# Nanobody changes at the active-site face of thioredoxin

A tryptophan sits just before the paired catalytic cysteines of thioredoxin from *Microbacterium keratanolyticum*, offering a broad aromatic surface to a binder, here a nanobody. All structures and binding outcomes below come from computational prediction, without laboratory measurement.

Target sequence: MTAVISLESPVIDAALLSRRETVILYFGAPWCGPCRSMSPMLAGVADAHPEKILLVKINIDEHPDLVTSEGISSVPVVKIYRDGALTQTLLGAVMRDEMVRALEV

Starting nanobody: QVQLVESGGGLVQPGRSLRLSCAASGYTVSDGQSAWYRQAPGKQRELVASILRGGNTFYADSVKGRFTISRDNGKNTVYLQMNSLKPEDTAVYYCNVDSGKYWGQGTQVTVSS

The two are predicted to dock like this:
């Protein structure tokens, strides 16, 4: 079961946001220092719960229209969707324990 | 070792301008994201302005049209131009670079008649 993907579509649609009980949109960039440690931490959390969590990694350099449409003010940013609805937005670097609490796992 | 040296804060009357500077060493500001945050007494720290590597800028609604973030790559410095200052802009202003990895010590801005 796939727990981690990279966004390839130019849009984020309802089918993607409902693909798991919890869908994590992770906005990052290769030039972002904190993103380097946060990306593998998020992947590890998603891989521990592959039936419940889908992590969608979004490189903002590859998706400039999404920076505007999603209101991305900085990187990293995490948006947490539960059952297709946005429940939480986390700005900046987040530690594993904080992420686990936010995901309620 | 990354160091951020902030300057330009102070006491000013409403309607005046200040320019904050954040000179970086040990990190090249054009390689990533820089931002200014502020924290007023009794409030949580809030994002004021950011500039992404590609040059996209973001501003909090409370400062749009009055504040401008920029960087001078030759001086390795990030700026916040603050025009039409209001008493509600009173706060400690913090610079960060590399997407929040490195932070300055903060500089006080006080807007009072």
């Amino acid at each position: 079961m796939t727990a981690v993907i990279s966004l390839e579509s130019p849009v984020i649609d309802a089918a993607l946001l409902s693909r798991r009980e919890t869908v994590i949109l992770y906005f990052g960039a290769p030039w972002c220092g904190p993103c380097r440690s946060m990306s593998p931490m998020l992947a590890g959390v998603a891989d521990a719960h592959p039936e419940k969590i889908l992590l969608v990694k979004i490189n903002i350099d590859e998706h400039p229209d999404l920076v505007t449409s999603e209101g991305i003010s900085s990187v990293p940013v995490v948006k947490i969707y539960r059952d297709g609805a946005l429940t939480q937005t986390l700005l900046g670097a987040v530690m594993r324990d904080e992420m686990v609490r936010a995901l309620e796992v | 070792q990354v160091q951020l040296v902030e300057s330009g804060g102070g006491l000013v009357q409403p309607g005046r301008s200040l320019r904050l500077s954040c000179a970086a060493s040990g990190y090249t500001v054009s390689d990533g994201q820089s931002a200014w945050y502020r924290q007023a007494p009794g409030k949580q720290r809030e994002l004021v302005a950011s500039i992404l590597r590609g040059g996209n800028t973001f501003y909090a609604d409370s400062v749009k049209g009055r504040f401008t973030i920029s960087r001078d790559n030759g001086k390795n410095t990030v700026y916040l131009q603050m025009n039409s200052l209001k008493p509600e802009d009173t706060a400690v202003y913090y610079c960060n670079v590399d997407s929040g990895k490195y932070w300055g010590q903060g500089t006080q801005v006080t807007v009072s008649s």

Numbering is sequential along each chain and follows no antibody scheme. Each design alters the reference, the best nanobody so far, and is compared with it.

Initially, the nanobody's Gln33 (CDR1) rests against target Trp31 and Ser74 and hydrogen-bonds to the Val75 backbone. CDR2 meets target Trp31 and Ser73, while CDR3 lies along target Cys32, Gly33 and Pro34.

## Ser50Lys and Leu52Ala

This CDR2 pair is predicted to impair binding severely, leaving no reliable pose. In the reference, Ser50 hydrogen-bonds to the backbone of target Ser73, and Leu52 grazes target Trp31, Ile60 and Val67. Lysine may be too long for the first role, or alanine too small for the second.

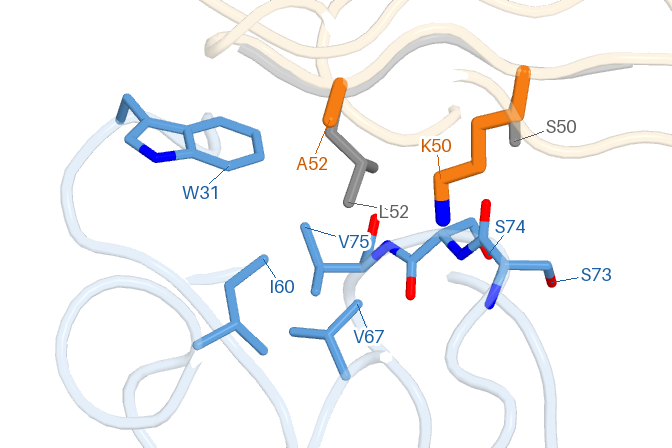
Ser50Lys and Leu52Ala overlaid on the reference pose near target Trp31 and Ser73, with old side chains gray, new ones orange and target residues blue. Each close-up shows one of several predicted models, with close polar atoms joined by dashes; only those that persist from model to model count as bonds in the text.

## Leu52Ile and Ser99Thr

Though conservative, these changes are predicted to impair binding greatly, and the placement becomes uncertain. The original Ser99 (CDR3) sits against target Cys32 and Pro34 and hydrogen-bonds to the Val75 backbone. Both replacements branch close to the main chain, which may crowd the interface.

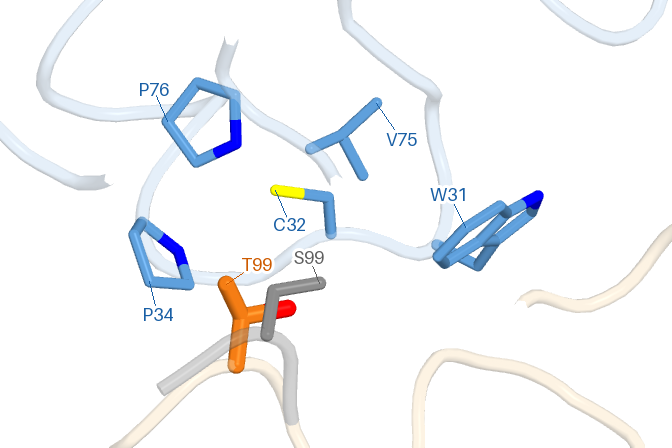
Ser99Thr near target Cys32, Pro34 and Val75.

## Ser99Gly and Gly100Leu

Together these CDR3 changes are predicted to improve binding greatly. Gly99 gives up the serine's hydrogen bond and only brushes target Val75, Pro76 and Gly92. Position 100, previously without a steady contact, now lays leucine against target Leu91 and Gly92. The nanobody's Gln33 also gains packing with target Val75, and its Asp98 with Pro34.

Glycine's flexibility may let the leucine reach this nonpolar patch, although neither change is tested alone. Both are carried into the new reference.

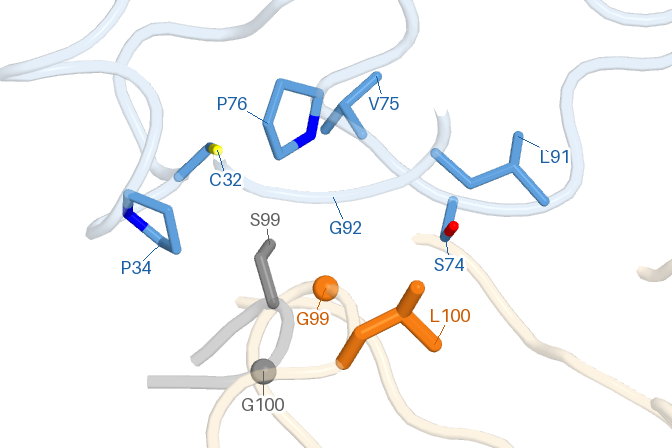
Ser99Gly and Gly100Leu with target Val75, Pro76, Leu91 and Gly92.

## Phe58Tyr and Leu100Asn

The pair is predicted to impair binding sharply. Tyr58 (CDR2) meets target Ser73 as phenylalanine does, but Asn100 leaves target Leu91 and Gly92 and only skims Ala93. The nanobody's Asp98 also loses its packing with target Pro34. Losing the leucine's nonpolar contact seems the likelier cause.

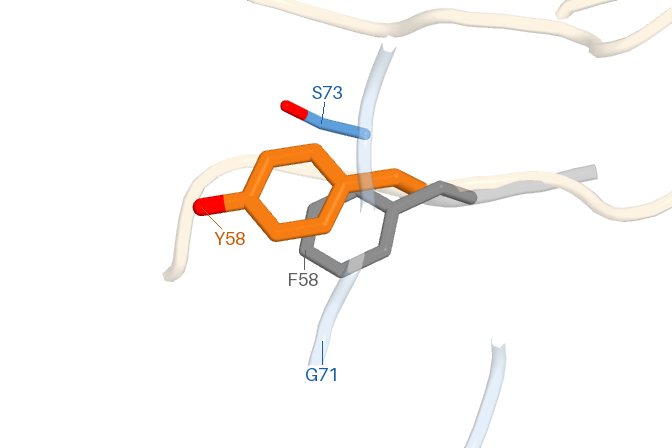
Phe58Tyr beside target Gly71 and Ser73.

## Asp98Leu and Gly99Phe

These changes are predicted to impair binding heavily, with no dependable pose. Leucine cannot reproduce the hydrogen bond from Asp98 to the backbone of target Gly33, and phenylalanine adds a ring where space may be scarce.

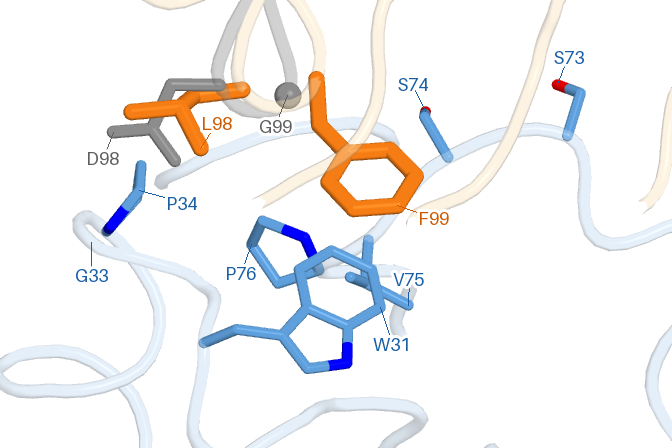
Asp98Leu and Gly99Phe overlaid on the reference pose near target Gly33, Pro34 and Val75.

## Leu100Ile and Lys101Arg

This pair is predicted to impair binding substantially. Arg101 (CDR3) keeps the lysine's contact with target Pro34, though the nanobody's Asp98 loses its own. Ile100, like asparagine before it, leaves target Leu91 and Gly92 for a faint contact with Ala93, suggesting that leucine's shape matters as well as its hydrophobicity.

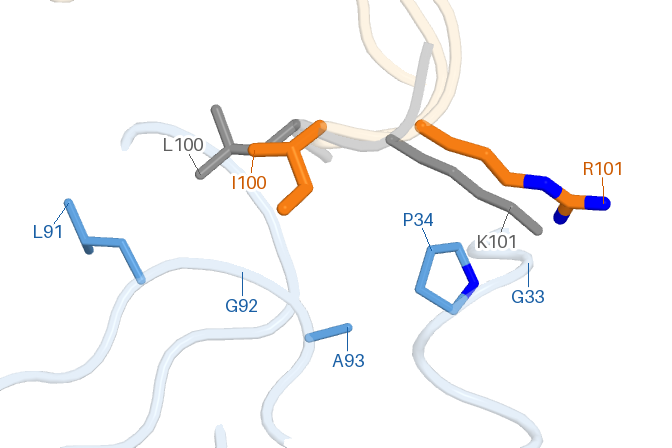
Leu100Ile and Lys101Arg with target Pro34, Leu91, Gly92 and Ala93.

## Leu52Phe and Gly99Ser

The combination is predicted to impair binding severely, and no clear pose emerges. Phenylalanine enlarges a side chain loosely surrounded by target Trp31, Ile60, Val67 and Ile72. Serine is accommodated at 99 in the starting nanobody, so any problem with it presumably depends on the other changes present.

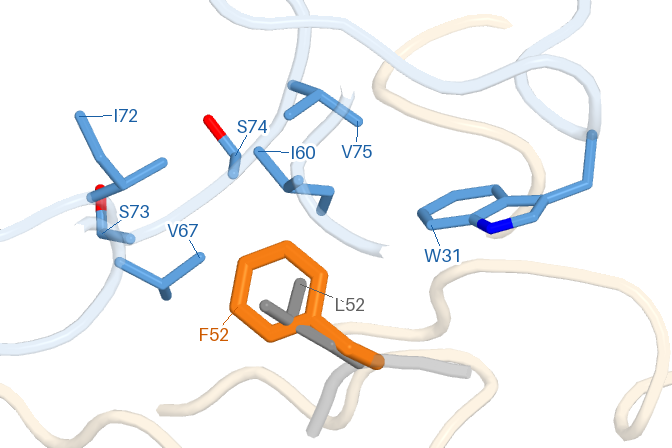
Leu52Phe among target Trp31, Ile60, Val67 and Ile72.

## Ser50Leu and Arg53Ser

These CDR2 changes are predicted to impair binding greatly and leave the docking unresolved. Leucine lacks a hydroxyl for the backbone of target Ser73, while serine lacks the long chain that Arg53 rests against target Trp31. Either loss could be responsible.

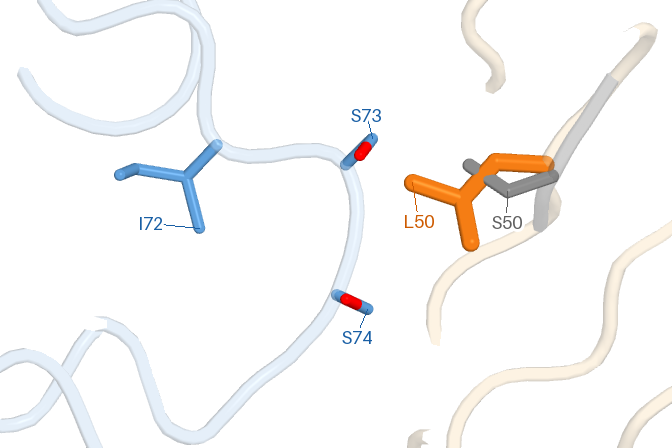
Ser50Leu overlaid on the reference pose beside target Ile72, Ser73 and Ser74.

## Gly32Leu and Asn56Ser

This design is predicted to impair binding sharply, again without a trustworthy pose. In the reference, Gly32 (CDR1) only grazes target Trp31, and Asn56 (CDR2) only grazes target Val67. Such light contacts do not explain the outcome, although replacing glycine could distort CDR1.

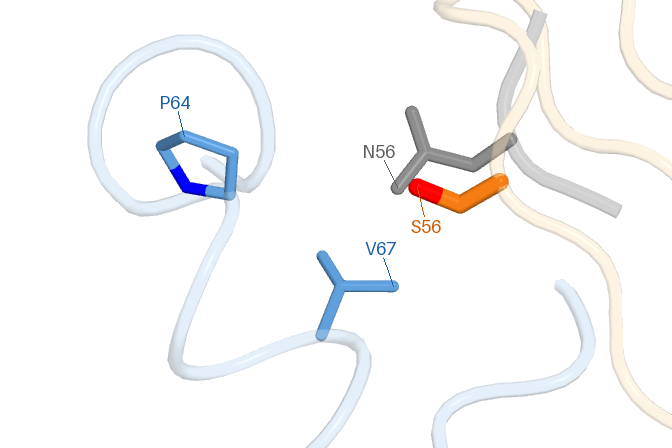
Asn56Ser near target Pro64 and Val67.

## Leu52Phe and Gly99Phe

The two phenylalanines are predicted to impair binding. The nanobody moves to a different surface, with Phe52 against target Ser18, Asp83 and Gly84, and Phe99 against target Ser18 through Glu21. The move suggests that the original site cannot accommodate both rings.

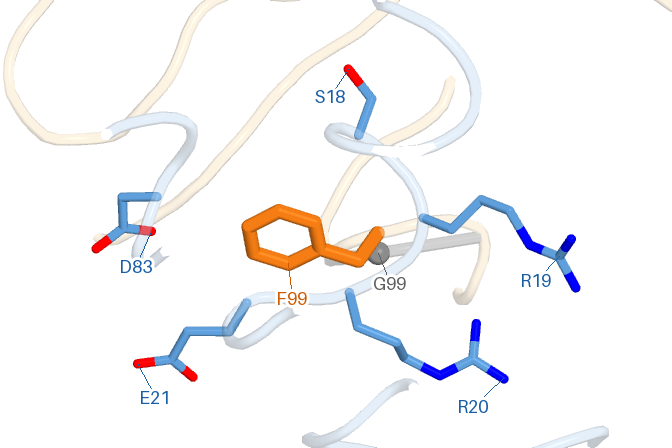
Gly99Phe near target Ser18, Arg19, Arg20 and Glu21, with the old binder overlaid on the new pose.

## Ser50Gly and Arg53Leu

These changes are predicted to impair binding heavily, and the placement is unreliable. Glycine removes the hydroxyl facing target Ser73, and leucine replaces the long, charged side chain beside target Trp31. As both positions again change together, their contributions remain inseparable.

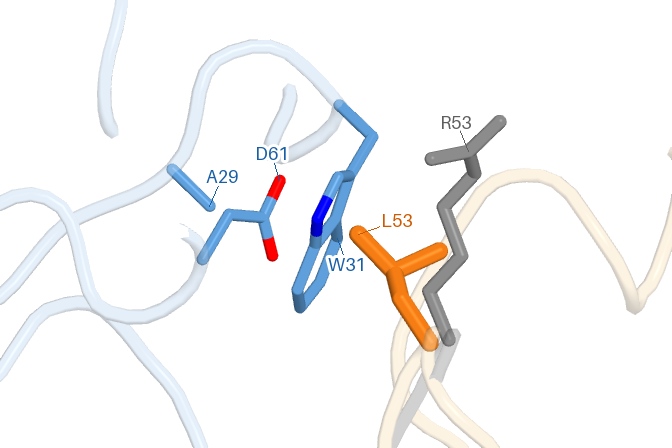
Arg53Leu overlaid on the reference pose near target Ala29, Trp31 and Asp61.

## Asp31Ser and Asp98Val

Replacing both aspartates is predicted to impair binding greatly, with no settled pose. The nanobody's Asp31 (CDR1) makes only glancing contact with target Trp31. The more plausible cost lies at 98, where valine's side chain cannot hydrogen-bond to target Gly33.

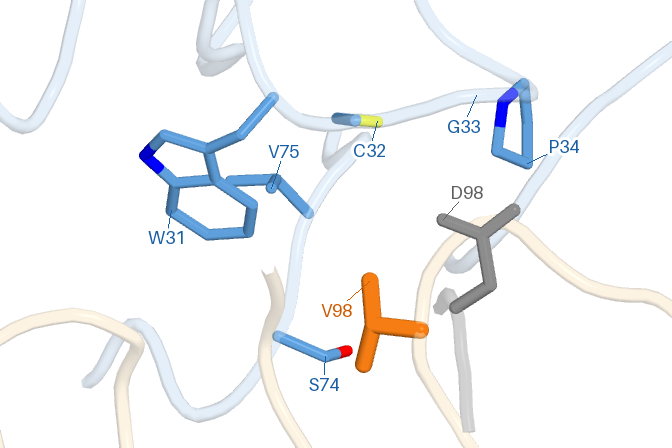
Asp98Val overlaid on the reference pose near target Cys32, Gly33 and Pro34.

## Arg53His and Gly99Tyr

The pair is predicted to impair binding severely and yields no credible pose. Histidine shortens the side chain lying against target Trp31, while tyrosine may be too bulky for the space beside target Val75, Pro76 and Gly92.

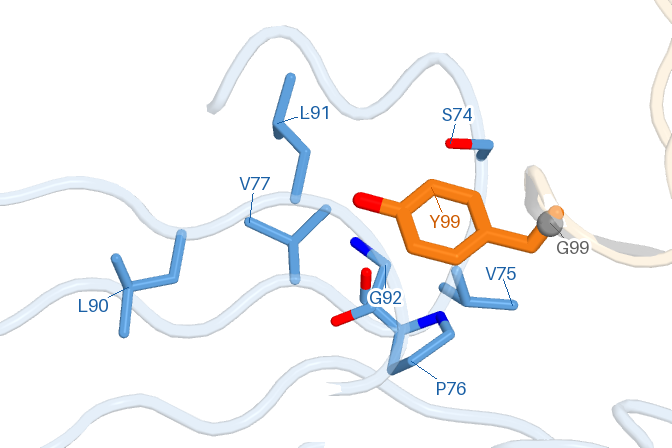
Gly99Tyr overlaid on the reference pose near target Val75, Pro76 and Gly92.

## Leu52Phe and Asn56Tyr

These aromatic changes are predicted to impair binding. Yet Phe52 firms up the leucine's loose contacts with target Trp31, Ile60 and Val67. Tyr56 reaches well beyond asparagine, resting on target Ile60, Pro64 and Val67 and hydrogen-bonding to Asp61 and the Ile60 and Asp61 backbone.

The nanobody's Leu47 and Phe58 gain contacts with target Ser73 and Gly71, respectively, but its Lys101 loses Pro34. A fuller CDR2 interface may come at CDR3's expense, though the contacts do not clearly explain the result.

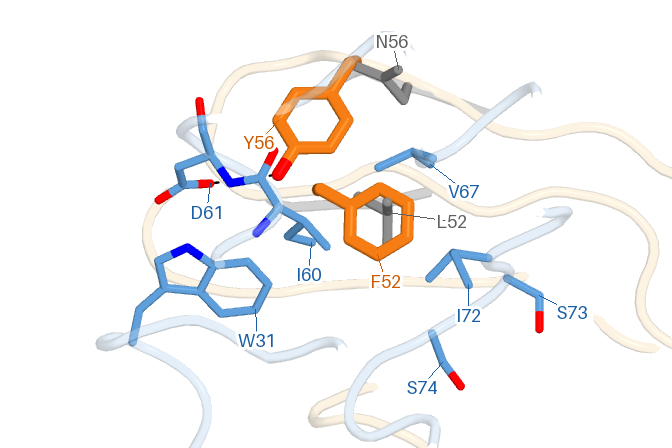
Leu52Phe and Asn56Tyr with target Trp31, Ile60, Asp61 and Val67.

## Leu52Phe and Gly99Ala

This combination is predicted to impair binding sharply, leaving the pose in doubt. Phe52 can occupy the site beside target Trp31 when paired with Tyr56 and Gly99. That hints that even a methyl group at 99 is unwelcome here, unless Tyr56 is what accommodates the ring.

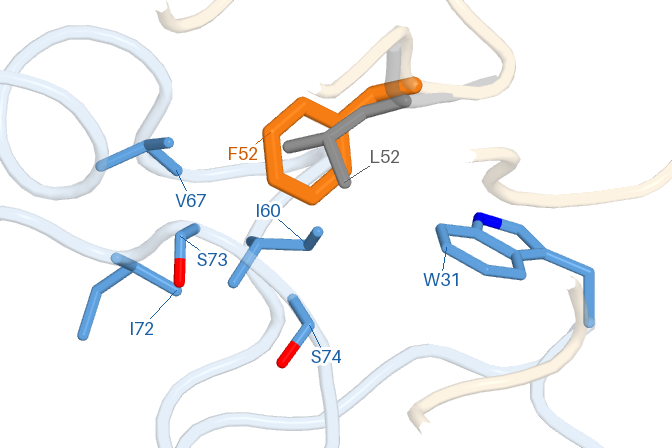
Leu52Phe near target Trp31, Ile60 and Val67.

## Gly32Tyr and Gln33His

These CDR1 changes are predicted to impair binding greatly, with no convincing placement. The nanobody's Gln33 fits against target Trp31, Ser74 and Val75 and hydrogen-bonds to the Val75 backbone. Histidine may not match that geometry, and tyrosine may crowd the tryptophan.

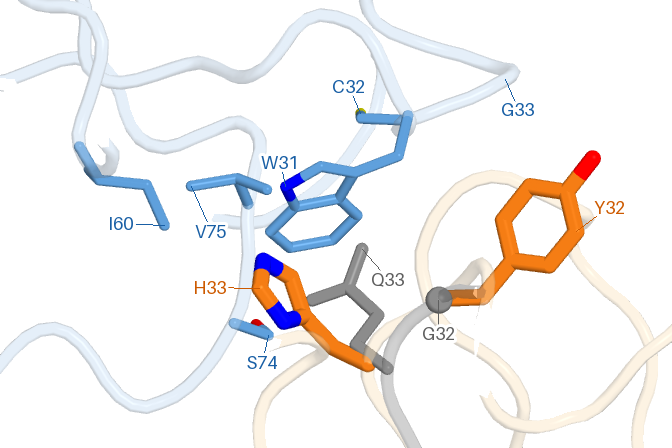
Gly32Tyr and Gln33His overlaid on the reference pose near target Trp31, Ser74 and Val75.

## Asp98Ser and Lys101Trp

The pair is predicted to impair binding heavily, and the pose is uncertain. Serine is polar but may be too short to reach the backbone of target Gly33. Tryptophan puts a rigid ring system where flexible lysine meets target Pro34.

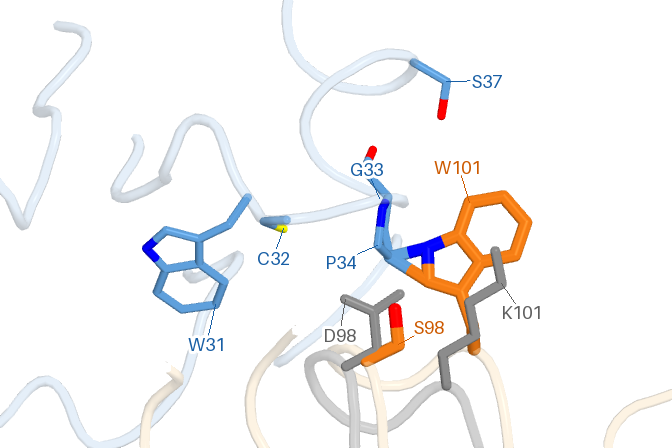
Asp98Ser and Lys101Trp near target Gly33, Pro34 and Ser37.

## Asn56Ile and Lys101Val

These changes are predicted to improve binding. Ile56 sits against target Pro64 and Val67, where asparagine only brushes the valine, and Val101 retains the contact with target Pro34. The nanobody's Ser50 and Phe58 gain packing with target Ser73 and Gly71, respectively, while its Asp98 loses packing with Pro34.

Compact aliphatic side chains plausibly suit these proline and valine surfaces, though the credit cannot be divided. Both changes are kept.

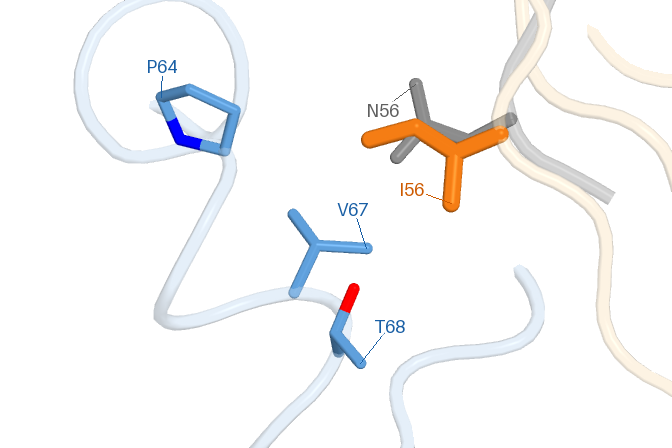
Asn56Ile beside target Pro64, Val67 and Thr68.

## Asn56Ile, Ser99Gly, Gly100Leu and Lys101Val together

This last reference is the best design overall. It has a confidently modelled interface and is predicted to bind far better than the starting nanobody.

Final nanobody: QVQLVESGGGLVQPGRSLRLSCAASGYTVSDGQSAWYRQAPGKQRELVASILRGGITFYADSVKGRFTISRDNGKNTVYLQMNSLKPEDTAVYYCNVDGLVYWGQGTQVTVSS

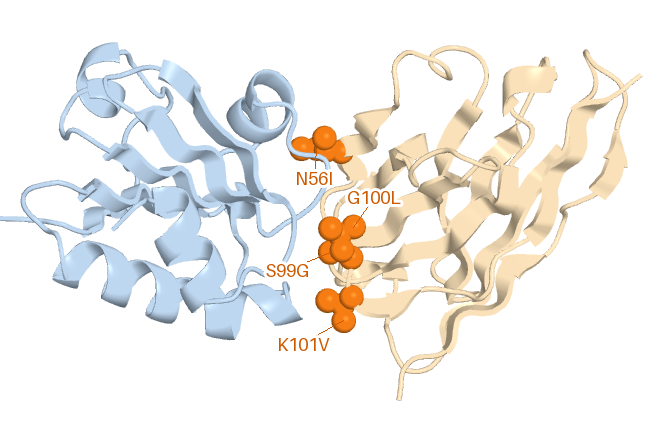
The final complex, with the target pale blue, the binder pale orange and side chains that differ from the start as orange spheres.

## What the target asks of a binder

The predictions favor keeping polar side chains that reach the target's backbone: the nanobody's Gln33 to Val75, Ser50 to Ser73 and Asp98 to Gly33. They also favor retaining Arg53 against target Trp31 and Phe58 against target Gly71 and Ser73.

Around these anchors, moderately sized aliphatic residues fare best: Ile56 on target Pro64 and Val67, Val101 on target Pro34, and Leu100 on target Leu91, with the flexible Gly99 beside it.

The predictions disfavor replacing the anchors or Gly32, adding a side chain at 99 alongside Leu100, substituting isoleucine or asparagine at 100, and enlarging Leu52 to phenylalanine. Because every design combines two changes, these preferences for single positions remain inferences.